# Fitting a minibinder to a bacterial nitroreductase

How does a small protein grip a surface that is greasy in some places and charged in others? Our site, on the bacterial oxygen-insensitive NAD(P)H nitroreductase (also called dihydropteridine reductase), sets aromatic and aliphatic side chains among acidic ones, with polar loops nearby.

The target sequence: MNLSELLHKRRSTRHYDASIAIERDELTRLLNAACRAPSGNNAQPWRFLIITETALREKLLPVAYNQQQILTASAIVLLLADCRAYQRDNLARIHQEGFENGCFSAEVRDFLTEAAVGFYASLDNAETDKALMLDCGLWAMSFMLAAEDAGWNTVPMSGYQPAALRELLALPPHYLDVMLIAIGKGSKEGHRSLRRPAESLVGWNALPTPD

The starting binder, 94 residues long: GDDDDDEDDKEKLKEFLKILNAFFFGPYLDLEDKAEKAEKIIDILKKAKNPKKILKQALKYYKNKLKNSKNYPEKVKKLIKNRIKVLEKMLKKV

Folding the sequences together gives this model.
Amino acid sequence: MNLSELLHKRRSTRHYDASIAIERDELTRLLNAACRAPSGNNAQPWRFLIITETALREKLLPVAYNQQQILTASAIVLLLADCRAYQRDNLARIHQEGFENGCFSAEVRDFLTEAAVGFYASLDNAETDKALMLDCGLWAMSFMLAAEDAGWNTVPMSGYQPAALRELLALPPHYLDVMLIAIGKGSKEGHRSLRRPAESLVGWNALPTPD
Amino acid sequence: GDDDDDEDDKEKLKEFLKILNAFFFGPYLDLEDKAEKAEKIIDILKKAKNPKKILKQALKYYKNKLKNSKNYPEKVKKLIKNRIKVLEKMLKKV
């Protein structure tokens, strides 16, 4: 299936065959495929909590407004952003790996690290959250496409109670909860959704004006 | 002569500051583009007749911007400080 076909085929699927498990090796393969997504300074701030156990899903259900896919999907992926990814330790490691793999010189490695560390240190909390959410959004879309290509269905969910989720899972302050993603085998075709044509959303050398 | 060398390094300083400014405002999602700009910055210094002078002049430029920044937003002051810090580390390695 080519990319254009995947983009048109993928739908948010909320009805799953609860008898279908996903093997850890298969889910890991899909996670790795999505990890090819770009990120600012290649910081790769995404982290994952994989939820498969029934007892934990039952506790998560009311946190997610009783959305049935929490129980029926093969797995729930909690996408997290680690704000420590923008700290020196992680940035230096990533740039060292680039140097070791011949992507750039040692001088470039050092320059990139110092500039990136200084840049992220200059951000306030809102700017940091915006950067984290952007990077993780690129990962999330890549994951949903990789899953669809492999014959799995997904739904991204922002409909949950953030304070309750953080309390339930004891999320540390350095993790930002980004979204929940259910993955499984759909038992019912997802609802069709209308997309506005790009022609109504574009401004050519001018700001777009909505209809 | 010395005047010709000064004119060459003056042009290199202009190019250096232009690329350095673009580097900090370039796209965040393209590490390859940032690495290319970093390579050009380093190459300018390698080809300069007096790279320490270029770095000291760039430092003076940004330190003066910071000195005159009392009414700037805190974010703008932090960005100028970051450029100074990067240049100071480069000067130590030259």

Every structure here is computed, and each mutation's effect is inferred from those predictions rather than measured. Each round mutates the current lead, at first the starting binder, and is judged against it.

## The polar rim

The binder's K46, on helix 2, forms a salt bridge with the target's E107. Does binding rise after K46→E?

No, it is predicted to fall, and the binder no longer settles into a reliable pose. Swapping an attraction for two neighboring negative charges is the likely cause. K46 stays.

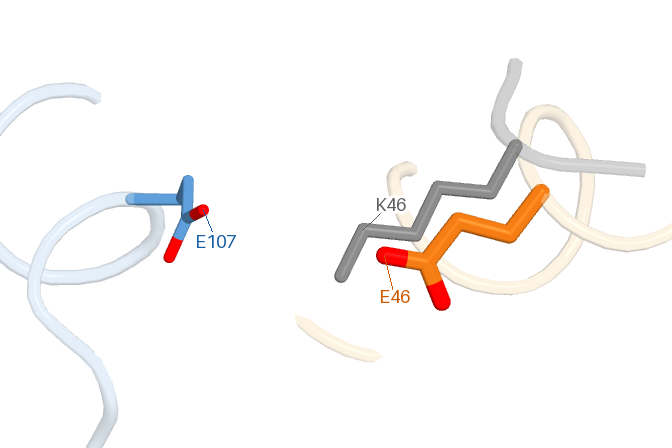
K46→E beside the target's E107, with the old side chain gray, the new one orange and target residues blue. Throughout, dashed lines are the polar contacts of just the one model drawn; only those that persist from model to model count as bonds in the text.

On helix 4, the binder's K93 pairs with the target's D110. Which binds more tightly, the K93→N variant or the current lead?

Neither; they look equivalent in the model. Asparagine makes no lasting contact, so this bridge seems dispensable, perhaps because water competes for exposed charges. The lead keeps K93.

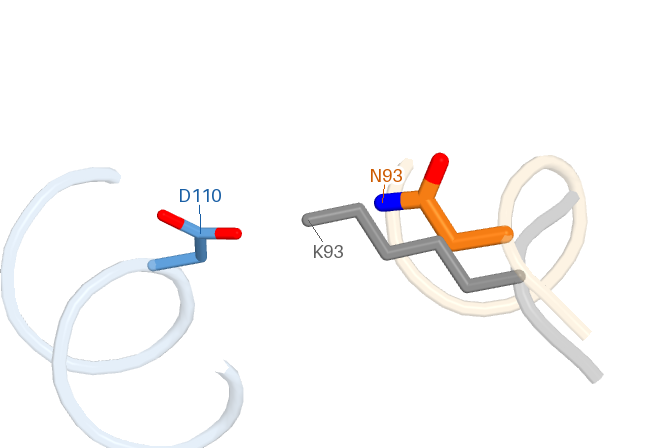
K93→N near the target's D110.

The binder's N82, also on helix 4, rests against the target's G118. Does N82→D tighten or loosen the modelled complex?

It loosens it, leaving the pose uncertain. Aspartate has almost the same shape, but probably pays to bury a charge against glycine and cannot donate the hydrogen bonds an amide can. N82 stays.

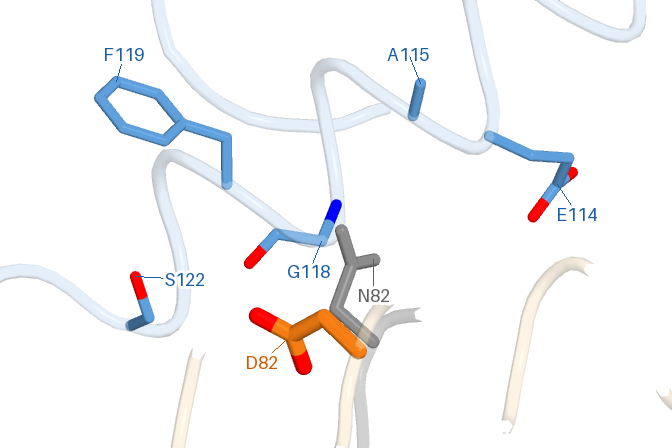
N82→D among the target's E114, A115, G118, F119 and S122.

One turn along, the binder's K85 has no stable contact with the target. What is the verdict on K85→R?

Favorable: stronger predicted binding. R85 forms a salt bridge with the target's E114 and a hydrogen bond to its backbone, despite the like charge of the target's R88 nearby. The binder's K78 also gains a hydrogen bond to the backbone of S122. Arginine's broad, hydrogen-bonding tip may help here, and the variant becomes the current lead.

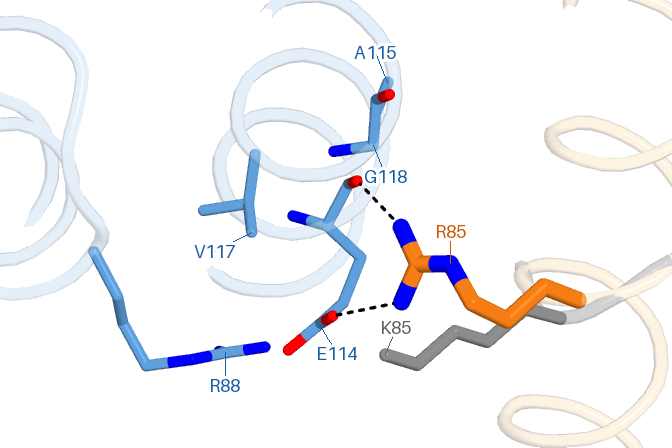
K85→R with the target's R88, E114, A115, V117 and G118.

The binder's I42, on helix 2, lies against the target's E107, while K93 still bridges to D110. What would happen with I42→E + K93→N?

Predicted binding would weaken sharply, with no dependable pose. Since K93→N alone changed little earlier, suspicion falls on I42→E, which trades a nonpolar contact for an acid facing another acid. Neither is kept.

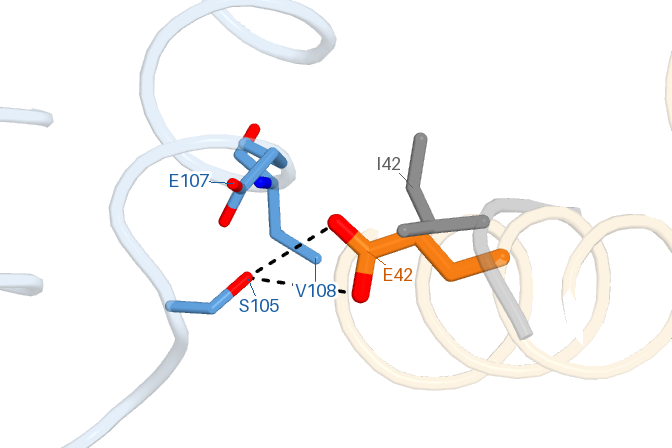
I42→E near the target's S105, E107 and V108.

Back on helix 4, the binder's K89 leans on the target's E114 and forms a salt bridge with it, close to the positive R88. Does K89→A make a better or a worse binder?

Neither; it stays comparable in the model. Alanine only grazes E114. The binder's L29 and L31 pick up the target's L138 and N42, while its P27 and A35 lose F119 and F104. The lost attraction may be offset by relief from R88. The lead keeps K89.

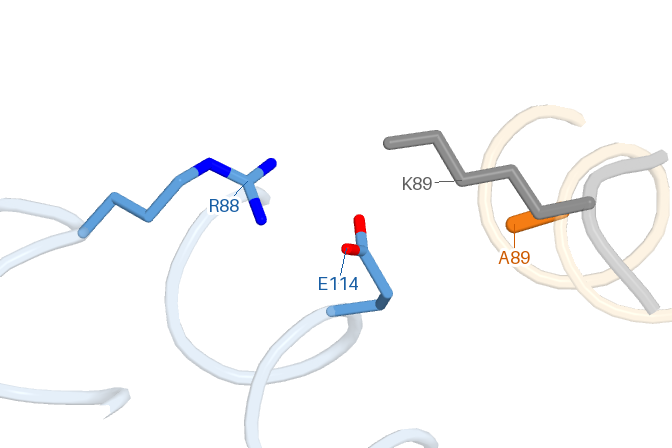
K89→A beside the target's R88 and E114.

The binder's K78, on helix 4, touches the target's S122 and hydrogen-bonds to its backbone. Does binding rise after K78→E?

No, predicted binding falls, and the binder's placement becomes doubtful. Glutamate cannot donate that hydrogen bond, and the target's acidic D124 and E127 may repel it. K78 stays.

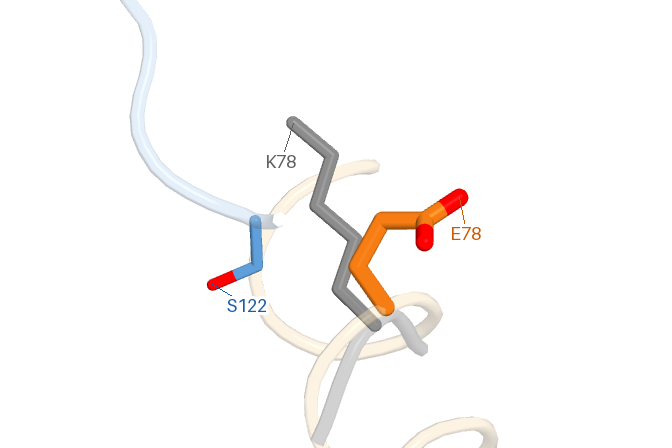
K78→E next to the target's S122.

## The pocket by H95

The binder's L31, on helix 2, just brushes the target's H95 and L112. Which binds more tightly, the L31→Y variant or the current lead?

The variant, by prediction. Y31 fits against the target's N41, N42 and H95 and hydrogen-bonds to H95, so a longer side chain with a polar tip seems to suit this pocket. The binder's Y28 also gains contact with F119 and a hydrogen bond to Y120. P27 and A35 lose their contacts with F119 and F104, and K78 its hydrogen bond. Y31 is carried forward.

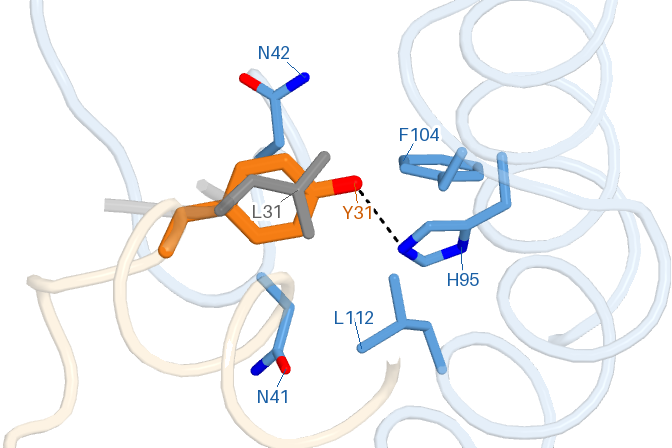
L31→Y among the target's N41, N42, H95, F104 and L112.

## The acidic stripe from E107 to E114

Consider again the binder's K93 and its salt bridge to the target's D110. Does K93→H tighten or loosen the complex?

Neither; modelled binding is about the same. Histidine, like asparagine, finds no steady partner, which again suggests the bridge adds little. The lead is unchanged.

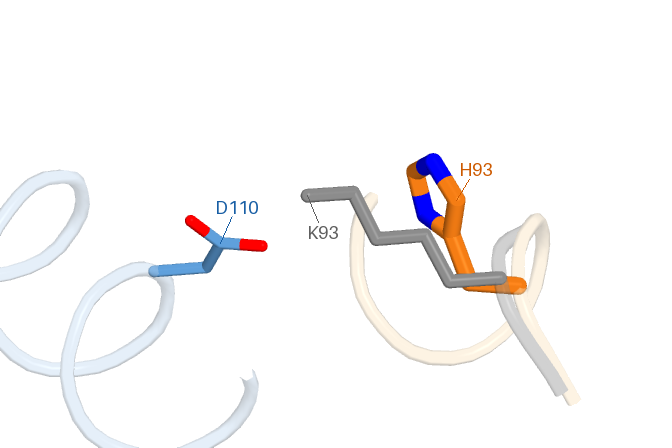
K93→H near the target's D110.

The binder's I42 sits on the target's E107 and V108, and its K89 pairs with E114. What is the verdict on I42→R + K89→D?

Unfavorable: weaker predicted binding. Yet R42 keeps those contacts, adds a salt bridge to E107 and hydrogen-bonds to S105. The binder's A38 and V86 also gain V108 and A115. D89, however, puts a negative charge beside E114. That repulsion could outweigh the gains, or position 42 may prefer a nonpolar residue; this pair cannot tell us which. Both are dropped.

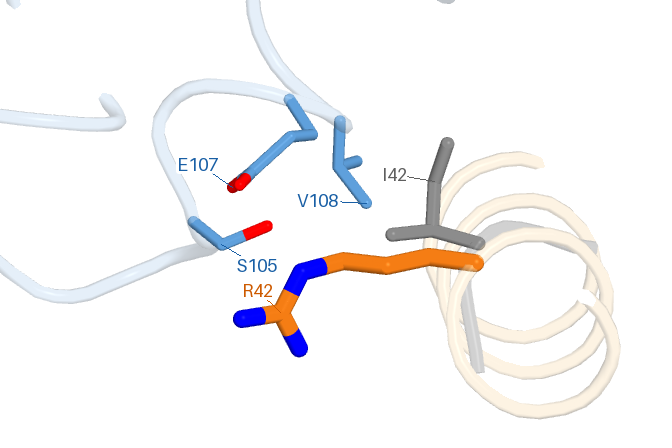
I42→R with the target's S105, E107 and V108.

The binder's R85 holds the target's E114 by both side chain and backbone, near R88. What would happen with R85→T?

Probably little change in predicted binding, although threonine keeps no stable contact. So the E114 contacts are not essential in this lead, and they cannot fully explain arginine's earlier advantage over lysine. R85 remains.

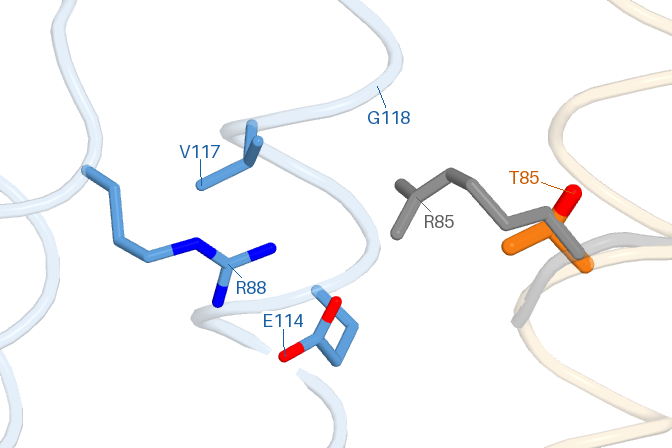
R85→T near the target's R88, E114, V117 and G118.

## The nonpolar patch from F104 to A115

On helix 1, the binder's F23 nestles against the target's F111, L112 and A115, while R83 on helix 4 has no regular target contact. Does F23→Y + R83→V make a better or a worse binder?

A better binder, in the prediction. Y23 keeps the same neighbors, and V83 still has no partner. The binder's F24 gains F111 as L20 loses it, while K78 regains its hydrogen bond to S122 and takes over the E127 salt bridge from K75. A subtle repositioning is possible, but the contacts credit neither mutation clearly. Both enter the lead.

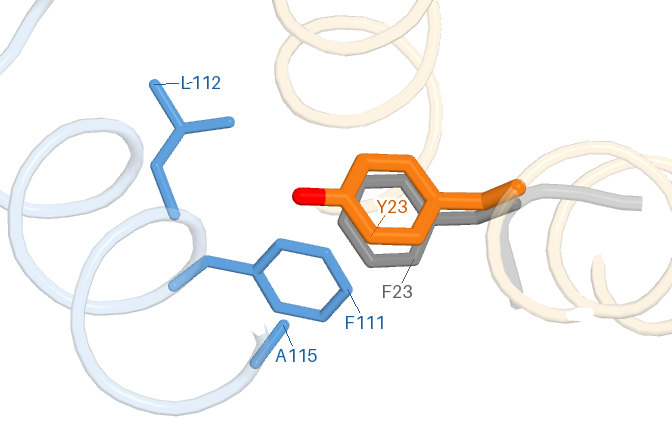
F23→Y against the target's F111, L112 and A115.

On helix 2, the binder's A35 scarcely reaches the target's V108 and L112, and its E39 lies on V108. Does binding rise after A35→I + E39→K?

Yes, it is predicted to rise. I35 meets the target's F104, and K39 lies along F104 and V108 while hydrogen-bonding to the backbone of C103. The binder's L20 returns to F111. Fuller nonpolar packing and the removal of an acid could each help. Both are carried forward.

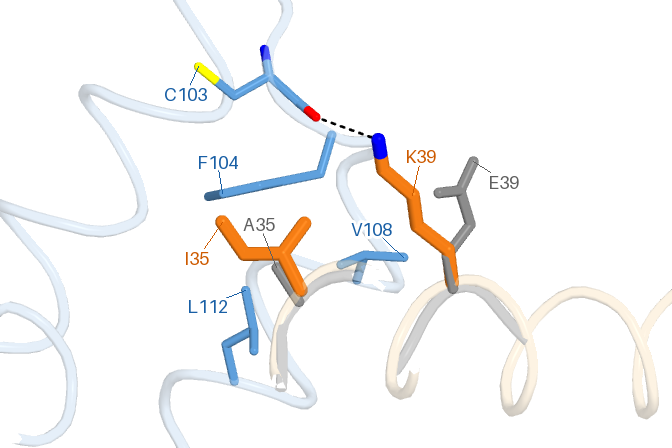
A35→I + E39→K beside the target's C103, F104, V108 and L112.

## The binder's N-terminus and the target's loops

The binder's D6, on helix 1, makes no lasting target contact, whereas K39 touches the target's C103, F104 and V108. Which binds more tightly, D6→S + K39→S or the current lead?

Neither; the predictions look equivalent. S6 has no partner either, and S39 only skims V108. The lysine's contacts may be expendable, unless the mutations offset each other. The lead stands.

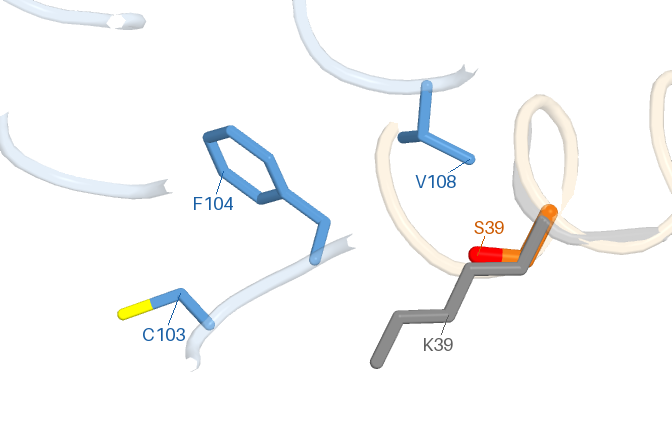
K39→S near the target's C103, F104 and V108.

The binder's G1, at its N-terminal tip, has no steady hold on the target. Does G1→S tighten or loosen the complex?

Neither; modelled binding hardly moves. Serine finds no partner there, as expected away from the interface. G1 stays.

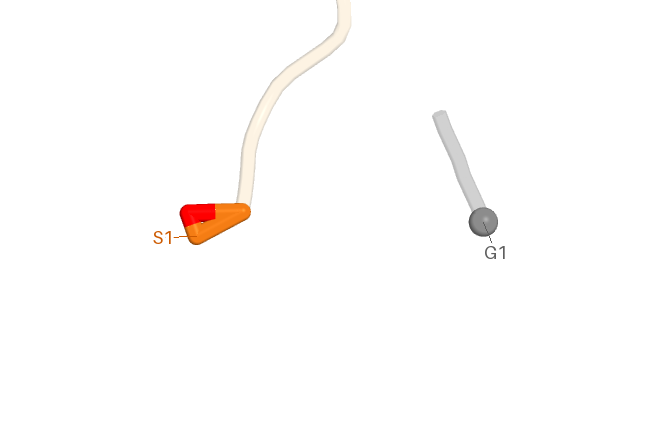
G1→S, with the old binder laid onto the new pose and no target residue close enough to draw.

Return to the binder's K39, with its hydrogen bond to the target's C103 and its packing along F104 and V108. What is the verdict on K39→S alone?

Indifferent: no real predicted change, though serine again hardly reaches V108. The earlier gain from A35→I + E39→K therefore probably owes more to isoleucine, or to losing glutamate, than to lysine itself. K39 remains.

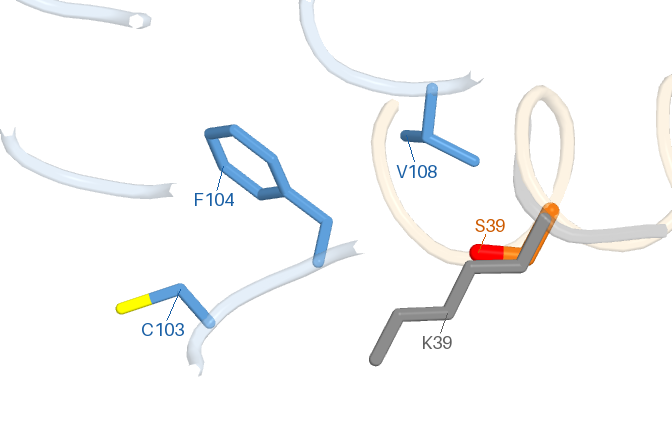
K39→S on its own, with the target's C103, F104 and V108.

The binder's loop residue Y28 touches the target's G40, F119, Y120, L134 and D135, hydrogen-bonding to Y120 and D135, while K39 still reaches C103, F104 and V108. What would happen with Y28→K + K39→T?

Probably little change in predicted binding. K28 keeps F119 and makes a backbone-to-backbone hydrogen bond with the target's N41, while T39 just grazes V108. The contacts do not explain why losing so much of tyrosine's packing is tolerated. Neither mutation is adopted.

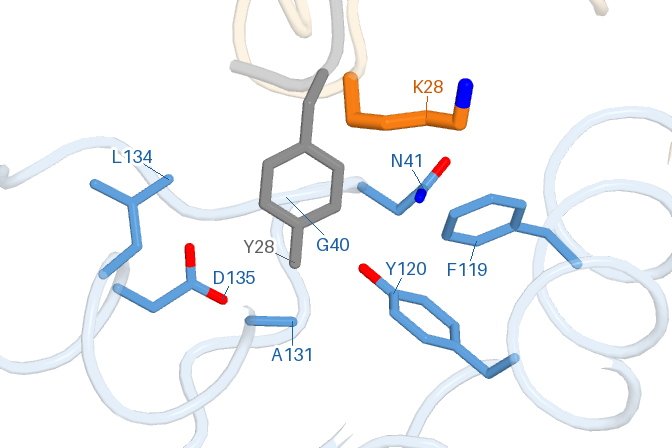
Y28→K among the target's G40, N41, F119, Y120, A131, L134 and D135.

## What this target wants

The best design carries F23→Y + L31→Y + A35→I + E39→K + R83→V + K85→R. It is predicted to bind far better than the starting binder, with a confidently modelled interface.

Its sequence: GDDDDDEDDKEKLKEFLKILNAYFFGPYLDYEDKIEKAKKIIDILKKAKNPKKILKQALKYYKNKLKNSKNYPEKVKKLIKNVIRVLEKMLKKV

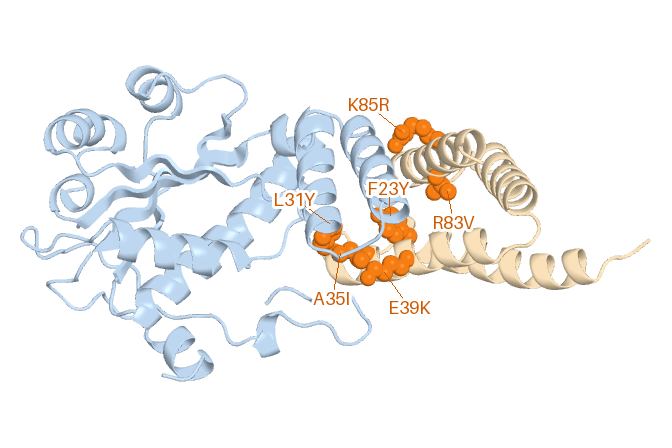
The final complex, with the target pale blue, the binder pale orange and side chains that differ from the start as orange spheres.

The predictions favor a nonpolar center around the target's F111, covered by the binder's L20, Y23, F24, A38, I41, V86 and M90, though most of these were never varied. They favor tyrosine at binder position 31, reaching the target's H95, and isoleucine at 42 and probably 35, against V108 and F104.

Around the rim, they favor lysine at binder positions 46 and 78, facing the target's E107 and E127, and neutral asparagine at 82. Arginine beats lysine at 85, although threonine later does about as well. Positions 39, 89 and 93 tolerate the neutral replacements tried, and 28 accepts lysine alongside K39→T, so a visible contact is not always a needed one.

Above all, the predictions argue against adding acids that face this site: at binder positions 46, 78 and 82, probably at 42, and possibly at 89.